A surface built largely from loops, with exposed hydrophobic side chains set among acidic and basic ones, poses a mixed chemical problem: a binder must cover the nonpolar groups without stranding the charges beside them. Here that surface belongs to a thioredoxin domain-containing protein from Clavulina sp. PMI_390, and the binder is a nanobody. All structures and binding effects are computational predictions, with no experimental measurements behind them.

Target sequence: MSVQVEPIEDFNQYKELVDSGDTIVLAFCIPVTPEASRLLSILTREADRANSHGAEVKLFEVDPFRLKEIADDCNVKRTPAVVAFKDCKESGRVTGFNPQEIEEMMRKLY

Starting nanobody: QVQLVESGGGLVQAGGSLRLSCAASGFADSGYVNYWYRQAPGKEREWVAAIDPDSDMTRYADSVKGRFTISRDNAKNTVYLQMNSLKPEDTAVYYCNVLLLLSEGDWYDYWGQGTQVTVSA

Predicted structure:
């Protein structure tokens, strides 16, 4: 089964995920746009690869315009952006649409 | 100068329908994302729906899925929110919001003044 991208609905949910200790990848994007579709497709493939190696990557999408307080807390100033958390700490970040940097960041998760 | 004007609000009985309109003026005919938000008395503003005019992709809050439809008429530079099977909890001021995506990942947005929707039992 491919990793499913789950929308984040509110700030409390976001904090629970980041504080869970799980391996979490947040995609900050405006999900109705074609750029977001491309970003999420890349992230899904890379998460599937990581999970085939035993990582337990969970993917979430955050609309930074609709959910401004999450973007602020996560220090996301531009869209798109990808932020990874592992063991309750930020483990990587990519700002802008950069498939190569995304692949490199995701490889570090396993 | 950019302006957003909402219309179509009013009083309706539960189970009824309304269509909200948001007419945009003062900027390009396409290339922006439209959102609808609503704010009920004593509550925080909440997101309702979004549409990308170029891809026709749409997203909805769970509370309105299956009942509300967002659509756009690019020739009129107008976005609609068709609200069916209305419930008293849909009572709110509905706001149109436009997001322009700029180069390098920046953006700016515009808000309308809101239109009141009241759903009576």
């Amino acid at each position: 089964m491919s990793v499913q991208v789950e929308p984040i609905e509110d700030f409390n949910q976001y904090k629970e995920l980041v504080d869970s200790g799980d391996t979490i990848v947040l995609a900050f994007c405006i999900p109705v746009t074609p750029e977001a579709s491309r970003l999420l497709s890349i992230l899904t493939r890379e998460a599937d690869r990581a999970n085939s190696h035993g990582a337990e990557v969970k993917l979430f999408e955050v609309d930074p315009f609709r959910l401004k307080e999450i973007a602020d807390d996560c220090n996301v100033k531009r869209t798109p952006a990808v932020v990874a958390f592992k063991d309750c700490k930020e483990s990587g970040r990519v700002t802008g649409f950069n498939p190569q940097e995304i692949e490199e960041m995701m490889r570090k998760l396993y | 100068q950019v302006q957003l004007v909402e219309s179509g609000g009013g009083l309706v009985q539960a189970g009824g329908s309304l269509r909200l309109s948001c007419a945009a003026s003062g900027f390009a005919d396409s290339g922006y994302v439209n959102y609808w938000y609503r704010q009920a008395p004593g509550k925080e503003r909440e997101w309702v729906a979004a549409i990308d005019p170029d891809s026709d992709m749409t997203r909805y809050a769970d509370s309105v899925k299956g009942r509300f439809t967002i659509s756009r008429d690019n020739a009129k530079n107008t976005v609609y929110l068709q609200m069916n099977s209305l419930k008293p909890e849909d009572t709110a001021v509905y706001y149109c919001n436009v997001l322009l995506l700029l180069s390098e990942g920046d953006w700016y947005d515009y808000w309308g003044q809101g239109t009141q929707v009241t759903v009576s039992a």

Residues are numbered sequentially along each chain, without an antibody numbering scheme. Mutations are always in the binder, and each design is built on and compared with the reference, the best design up to that point.

Leu99Tyr changes a CDR3 residue that rests against target Ile30 and Phe65. With it in place, the binder is predicted to underperform the reference. No reliable pose emerges, so the new contacts are unknown, but a long, rigid phenol may not fit where leucine does.

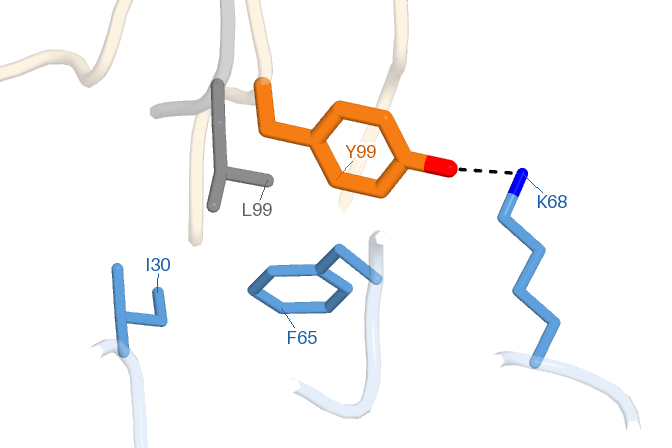
Leu99Tyr beside target Ile30, Phe65 and Lys68, with the old side chain in gray, the new one in orange and target residues in blue. Only one of the repeated predictions is pictured each time, with dashes for its possible hydrogen bonds; the text goes by what most predictions agree on, which may be fewer bonds.

Asp109Glu lengthens a CDR3 acid that lies against target Phe65. The variant looks like a better binder in the prediction and becomes the reference. Glu109 keeps that contact and adds a salt bridge to target Lys68, although binder Tyr35 and Asn97 lose touch with Phe65. The extra methylene probably brings the carboxylate within reach of the lysine.

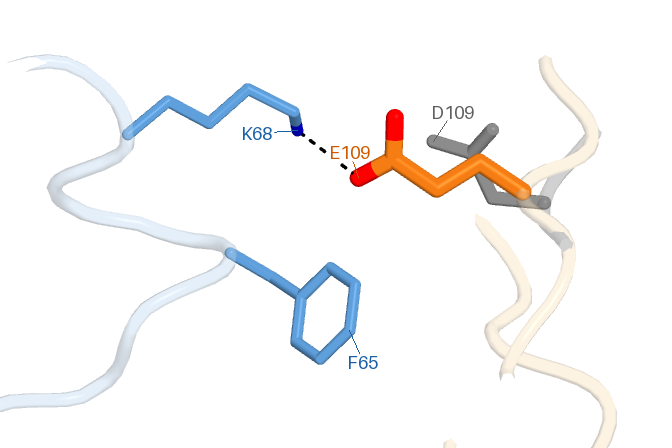
Asp109Glu with target Phe65 and Lys68.

Asp52Met replaces a CDR2 residue in contact with target Val32. Predicted binding worsens sharply, and the complex cannot be modelled with confidence. Methionine might seem a natural partner for valine, but the short carboxylate may have a role, such as shaping CDR2, that a flexible nonpolar chain cannot fill.

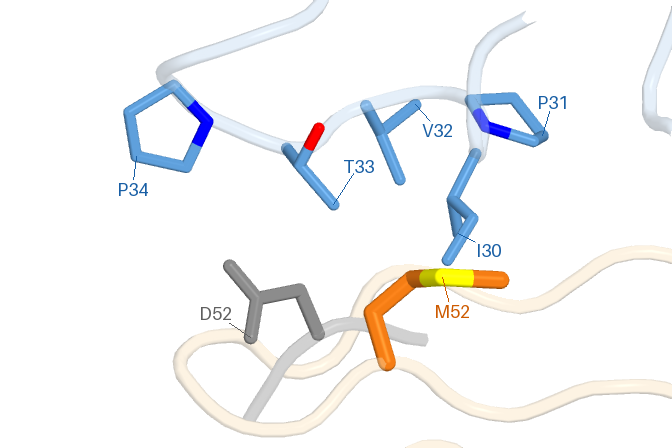
Asp52Met against the target stretch from Ile30 to Pro34.

Ser55Ile+Gly105Ala alters two loops. In CDR2, Ser55 hydrogen-bonds to the backbone of target Val32 and touches Pro34; in CDR3, Gly105 only grazes target Arg78 and Thr79. Following these mutations, the binder is expected to bind much less tightly. There is no dependable pose to inspect. Both add bulk near the target and one removes a hydroxyl, so either could be responsible.

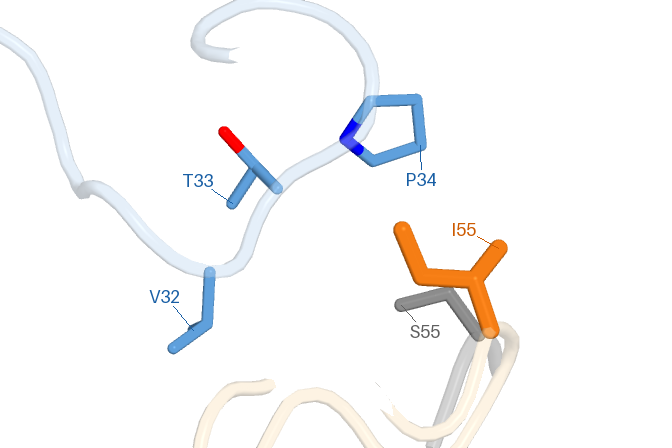
Ser55Ile, one of the pair, with target Val32, Thr33 and Pro34.

Tyr35Asp removes a CDR1 ring that hydrogen-bonds to target Asp63 and lies against both Asp63 and Arg66. With it in place, the binder falls far short of the reference in the calculation and has no well-defined pose. Aspartate is presumably too short to replace these contacts, and it brings negative charge toward a target acid.

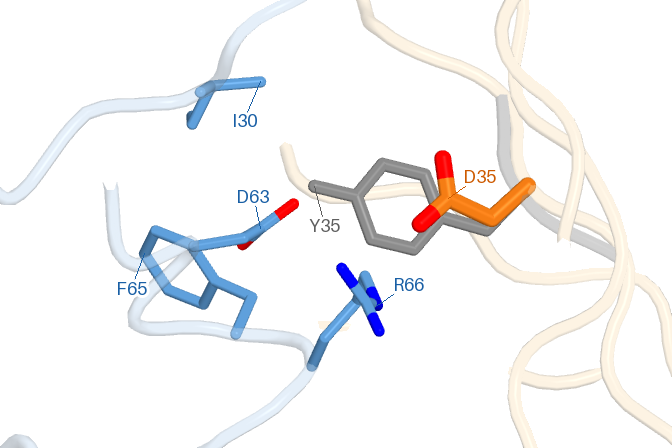
Tyr35Asp laid onto the earlier design's pose, with target Ile30, Asp63, Phe65 and Arg66.

Asn34Val changes a CDR1 residue that has no persistent contact with the target. The variant looks like a much better binder when modelled and becomes the reference, retaining Glu109. Val34 makes no steady contact either. Elsewhere, binder Met57 gains a contact with target Pro34 and Ser55 loses its hydrogen bond, shifts that hardly explain so large a gain. This position usually faces the nanobody core, where a hydrophobic, β-branched residue could steady the neighbouring Val33 and Tyr35.

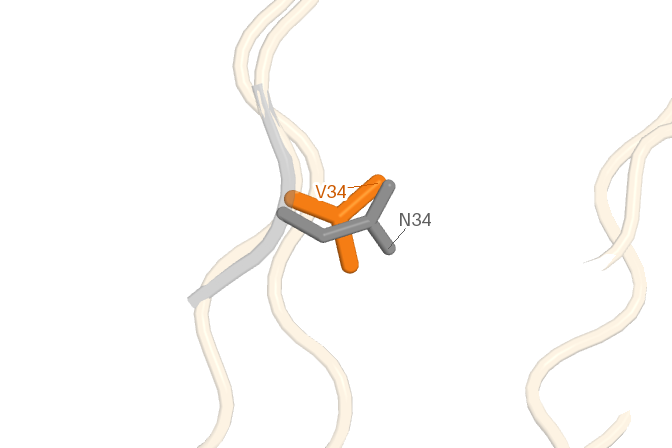
Asn34Val, with no target residue close enough to be drawn.

Asp52Asn+Glu109Ala neutralizes two acids, the first touching target Val32 and the second touching Phe65 and paired with Lys68. Computed binding worsens greatly. Asn52 and Ala109 keep the nonpolar contacts, but the salt bridge is gone. Binder Val33 loses target Ile30, and Ser55 and Met57 lose Pro34, while Tyr35 gains Phe65 and Leu99 gains Ile30. Loss of either charge could matter, and this design cannot separate them.

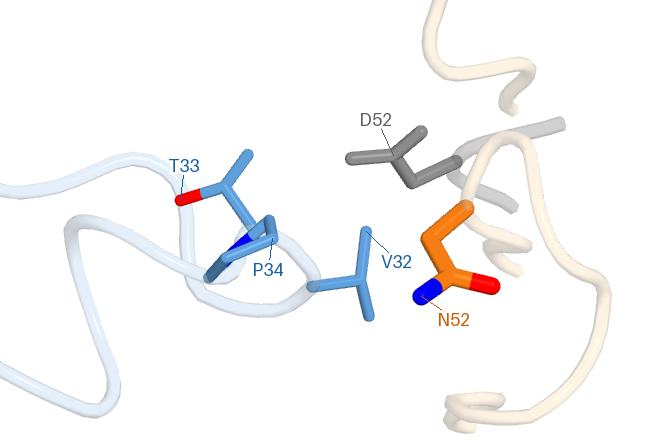
Asp52Asn, from the double mutant, with target Val32, Thr33 and Pro34.

Trp107Val shrinks a CDR3 residue that lies on target Ile30 and Phe65. Following this mutation, the binder is predicted to bind about as tightly as the reference, which keeps its tryptophan. Val107 still reaches Phe65 but not Ile30, suggesting that in this pose the rest of the indole adds little.

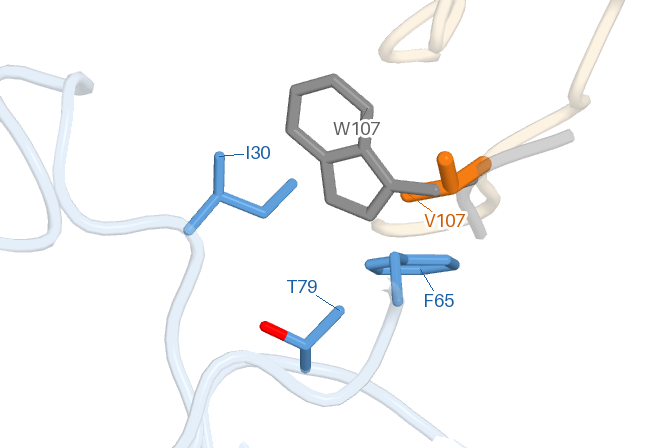
Trp107Val with target Ile30, Phe65 and Thr79.

Asp106Glu extends a CDR3 acid that forms a salt bridge with target Arg78. With it in place, the binder roughly matches the reference in predicted binding, and the mutation is not retained. Glu106 forms the same bridge, probably because the flexible arginine can meet a carboxylate at either length.

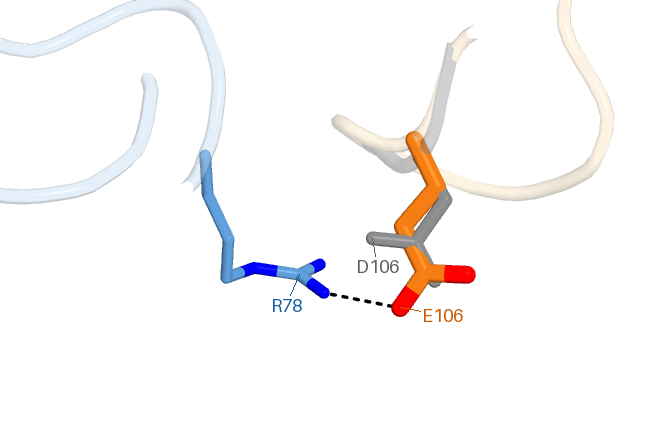
Asp106Glu with target Arg78.

Leu99Ile+Asp106Tyr changes the leucine on target Phe65 together with the acid paired with Arg78. The variant looks like a better binder by computation, and both mutations pass into the reference. Ile99 stays on Phe65, while Tyr106 trades the salt bridge for packing against Arg78, as aromatic rings often do with arginine. Binder Tyr35 regains Phe65, and framework Tyr37 hydrogen-bonds to its backbone. Binder Trp107 leaves target Ile30 and picks up Lys77, and Val33 loses target Val32. The gain may come from this broader reseating, and neither mutation can be credited alone.

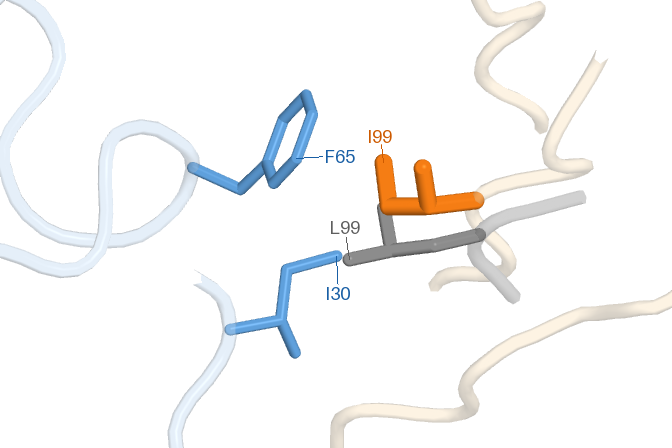
Leu99Ile, one of the two mutations, with target Ile30 and Phe65.

Glu109Trp puts an indole in place of the acid bridging to target Lys68. Modelled binding worsens substantially. Trp109 lies against Phe65 and Lys68, and binder Val33 recovers target Val32, but both the salt bridge and the Tyr37 hydrogen bond disappear. The added packing seems a poor exchange for these polar interactions.

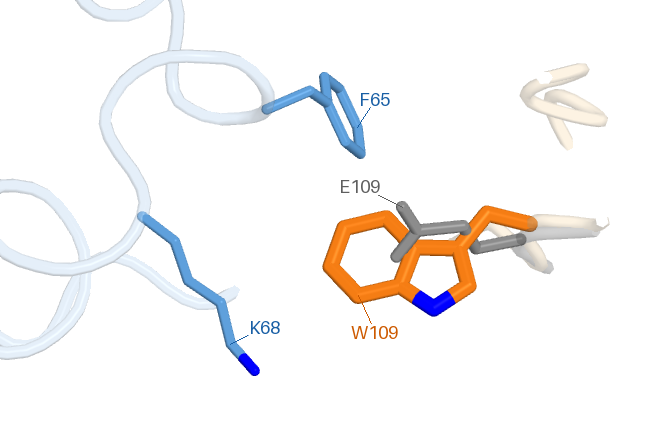
Glu109Trp with target Phe65 and Lys68.

Asp52Asn, now on its own, turns the acid touching target Val32 into an amide. Following this mutation, the binder is expected to bind far less tightly. Asn52 keeps the contact and even adds a hydrogen bond to the Val32 backbone, while binder Ser55 loses target Pro34. The contacts do not account for the size of the drop. Since methionine also fares badly here, the carboxylate itself may be needed, perhaps to organize CDR2.

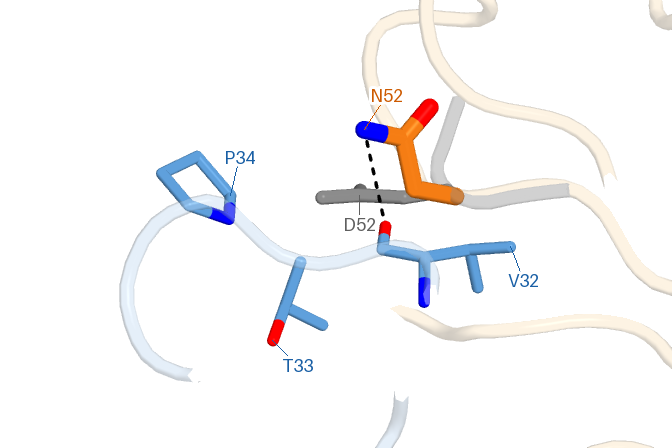
Asp52Asn alone, with target Val32, Thr33 and Pro34.

Trp107Val is made again in the current reference, where the indole spans target Phe65, Lys77, Arg78 and Thr79. With it in place, the binder is predicted to underperform the reference by a wide margin. Val107 reaches only Phe65. The Tyr37 hydrogen bond is lost and binder Met57 leaves target Thr33 and Pro34, although Val33 regains Val32. The same mutation was neutral earlier, probably because the indole then had no hold on the target's Lys77–Thr79 loop. Tolerance in one background need not carry over to another.

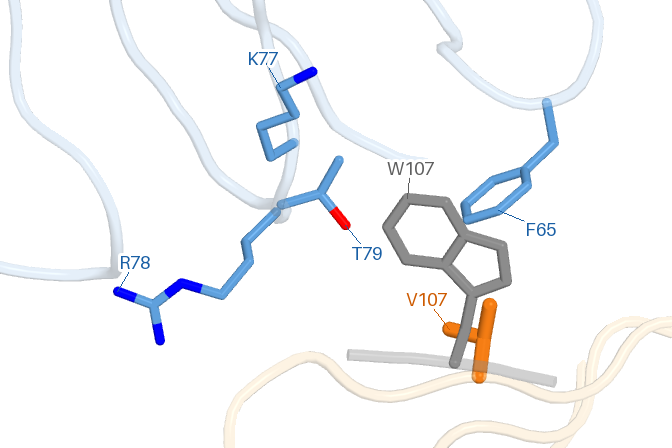
Trp107Val with target Phe65, Lys77, Arg78 and Thr79.

Glu109Gln keeps the shape of the residue paired with target Lys68 but removes its charge. The variant looks like a worse binder in the model. Gln109 finds no lasting partner, and the only other change is a regained contact between binder Val33 and target Val32. Together with the benefit of glutamate over aspartate, this suggests that both charge and reach matter.

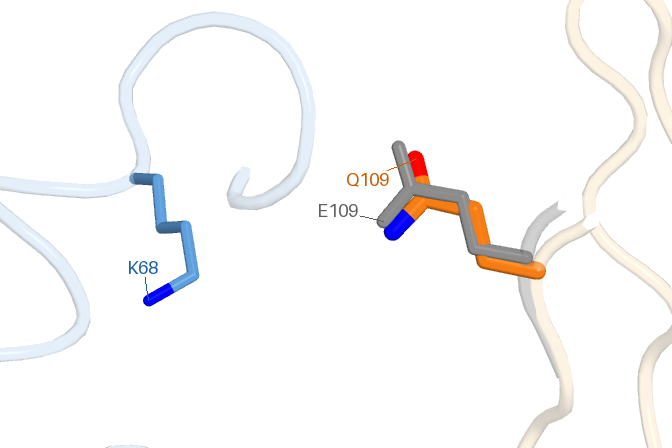
Glu109Gln with target Lys68.

Gly105Thr adds a branched side chain where the CDR3 backbone hydrogen-bonds to that of target Thr79. Predicted binding worsens. Thr105 touches Arg78, and binder Glu104 takes over the bond to Thr79 while giving up its backbone bond to Arg78. Binder Tyr106 loses Arg78 and Tyr37 loses its hydrogen bond, though Leu101 gains target Phe65. The loop appears to slip by one residue, perhaps because glycine best allows the original close approach.

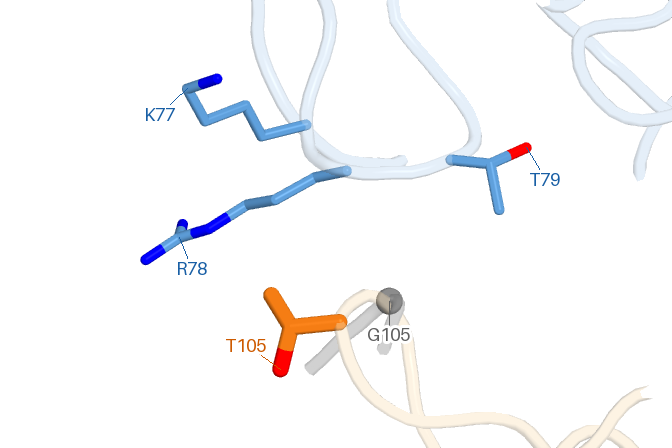
Gly105Thr with target Lys77, Arg78 and Thr79.

Ile99Met+Tyr106Arg replaces the residues resting on target Phe65 and Arg78, respectively. Following these mutations, the binder is predicted to bind much less tightly, and no convincing pose is found. Arg106 could repel target Arg78, and methionine may fit less snugly than isoleucine, but their effects are not isolated.

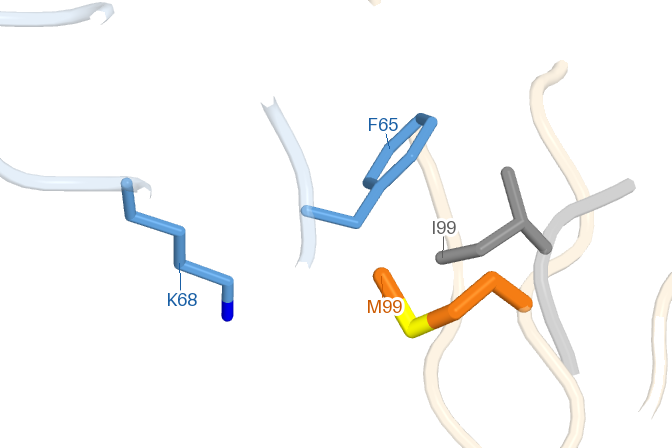
Ile99Met, from the double mutant, with target Phe65 and Lys68.

The best design overall is Asn34Val+Leu99Ile+Asp106Tyr+Asp109Glu. It has a confidently modelled interface and is predicted to bind far better than the starting nanobody.

Its sequence: QVQLVESGGGLVQAGGSLRLSCAASGFADSGYVVYWYRQAPGKEREWVAAIDPDSDMTRYADSVKGRFTISRDNAKNTVYLQMNSLKPEDTAVYYCNVILLLSEGYWYEYWGQGTQVTVSA

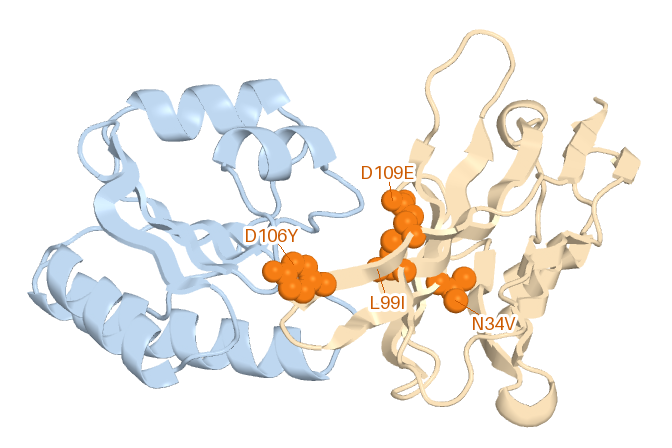
The whole final complex, with the target in pale blue, the binder in pale orange and side chains that differ from the start as orange spheres.

For this target, the predictions favor surrounding its Phe65 with a compact aliphatic residue at binder position 99 and the rings of Tyr35 and Trp107. Tyr35 also supplies a hydrogen bond to target Asp63, and Tyr37 one to the Phe65 backbone. Target Lys68 is best met by a long acid at position 109. Along the target's Lys77–Thr79 loop, the favored arrangement is Gly105 for backbone pairing, Trp107 for broad coverage and Tyr106 against Arg78, although that tyrosine is tested only alongside Ile99. On the target's Ile30–Pro34 stretch, the models favor keeping binder Asp52, with Val33, Ser55 and Met57 providing packing and Arg59 pairing with nearby target Glu61. Behind the interface, they prefer valine to asparagine at binder position 34.

The predictions argue against neutralizing binder position 52 or 109, placing an acid at 35, a bulky ring at 99 or a branched side chain at 105, and shrinking Trp107 once it covers the target loop. Added bulk at 55 and positive charge at 106 are also suspect, but the evidence for each comes only from a double mutant.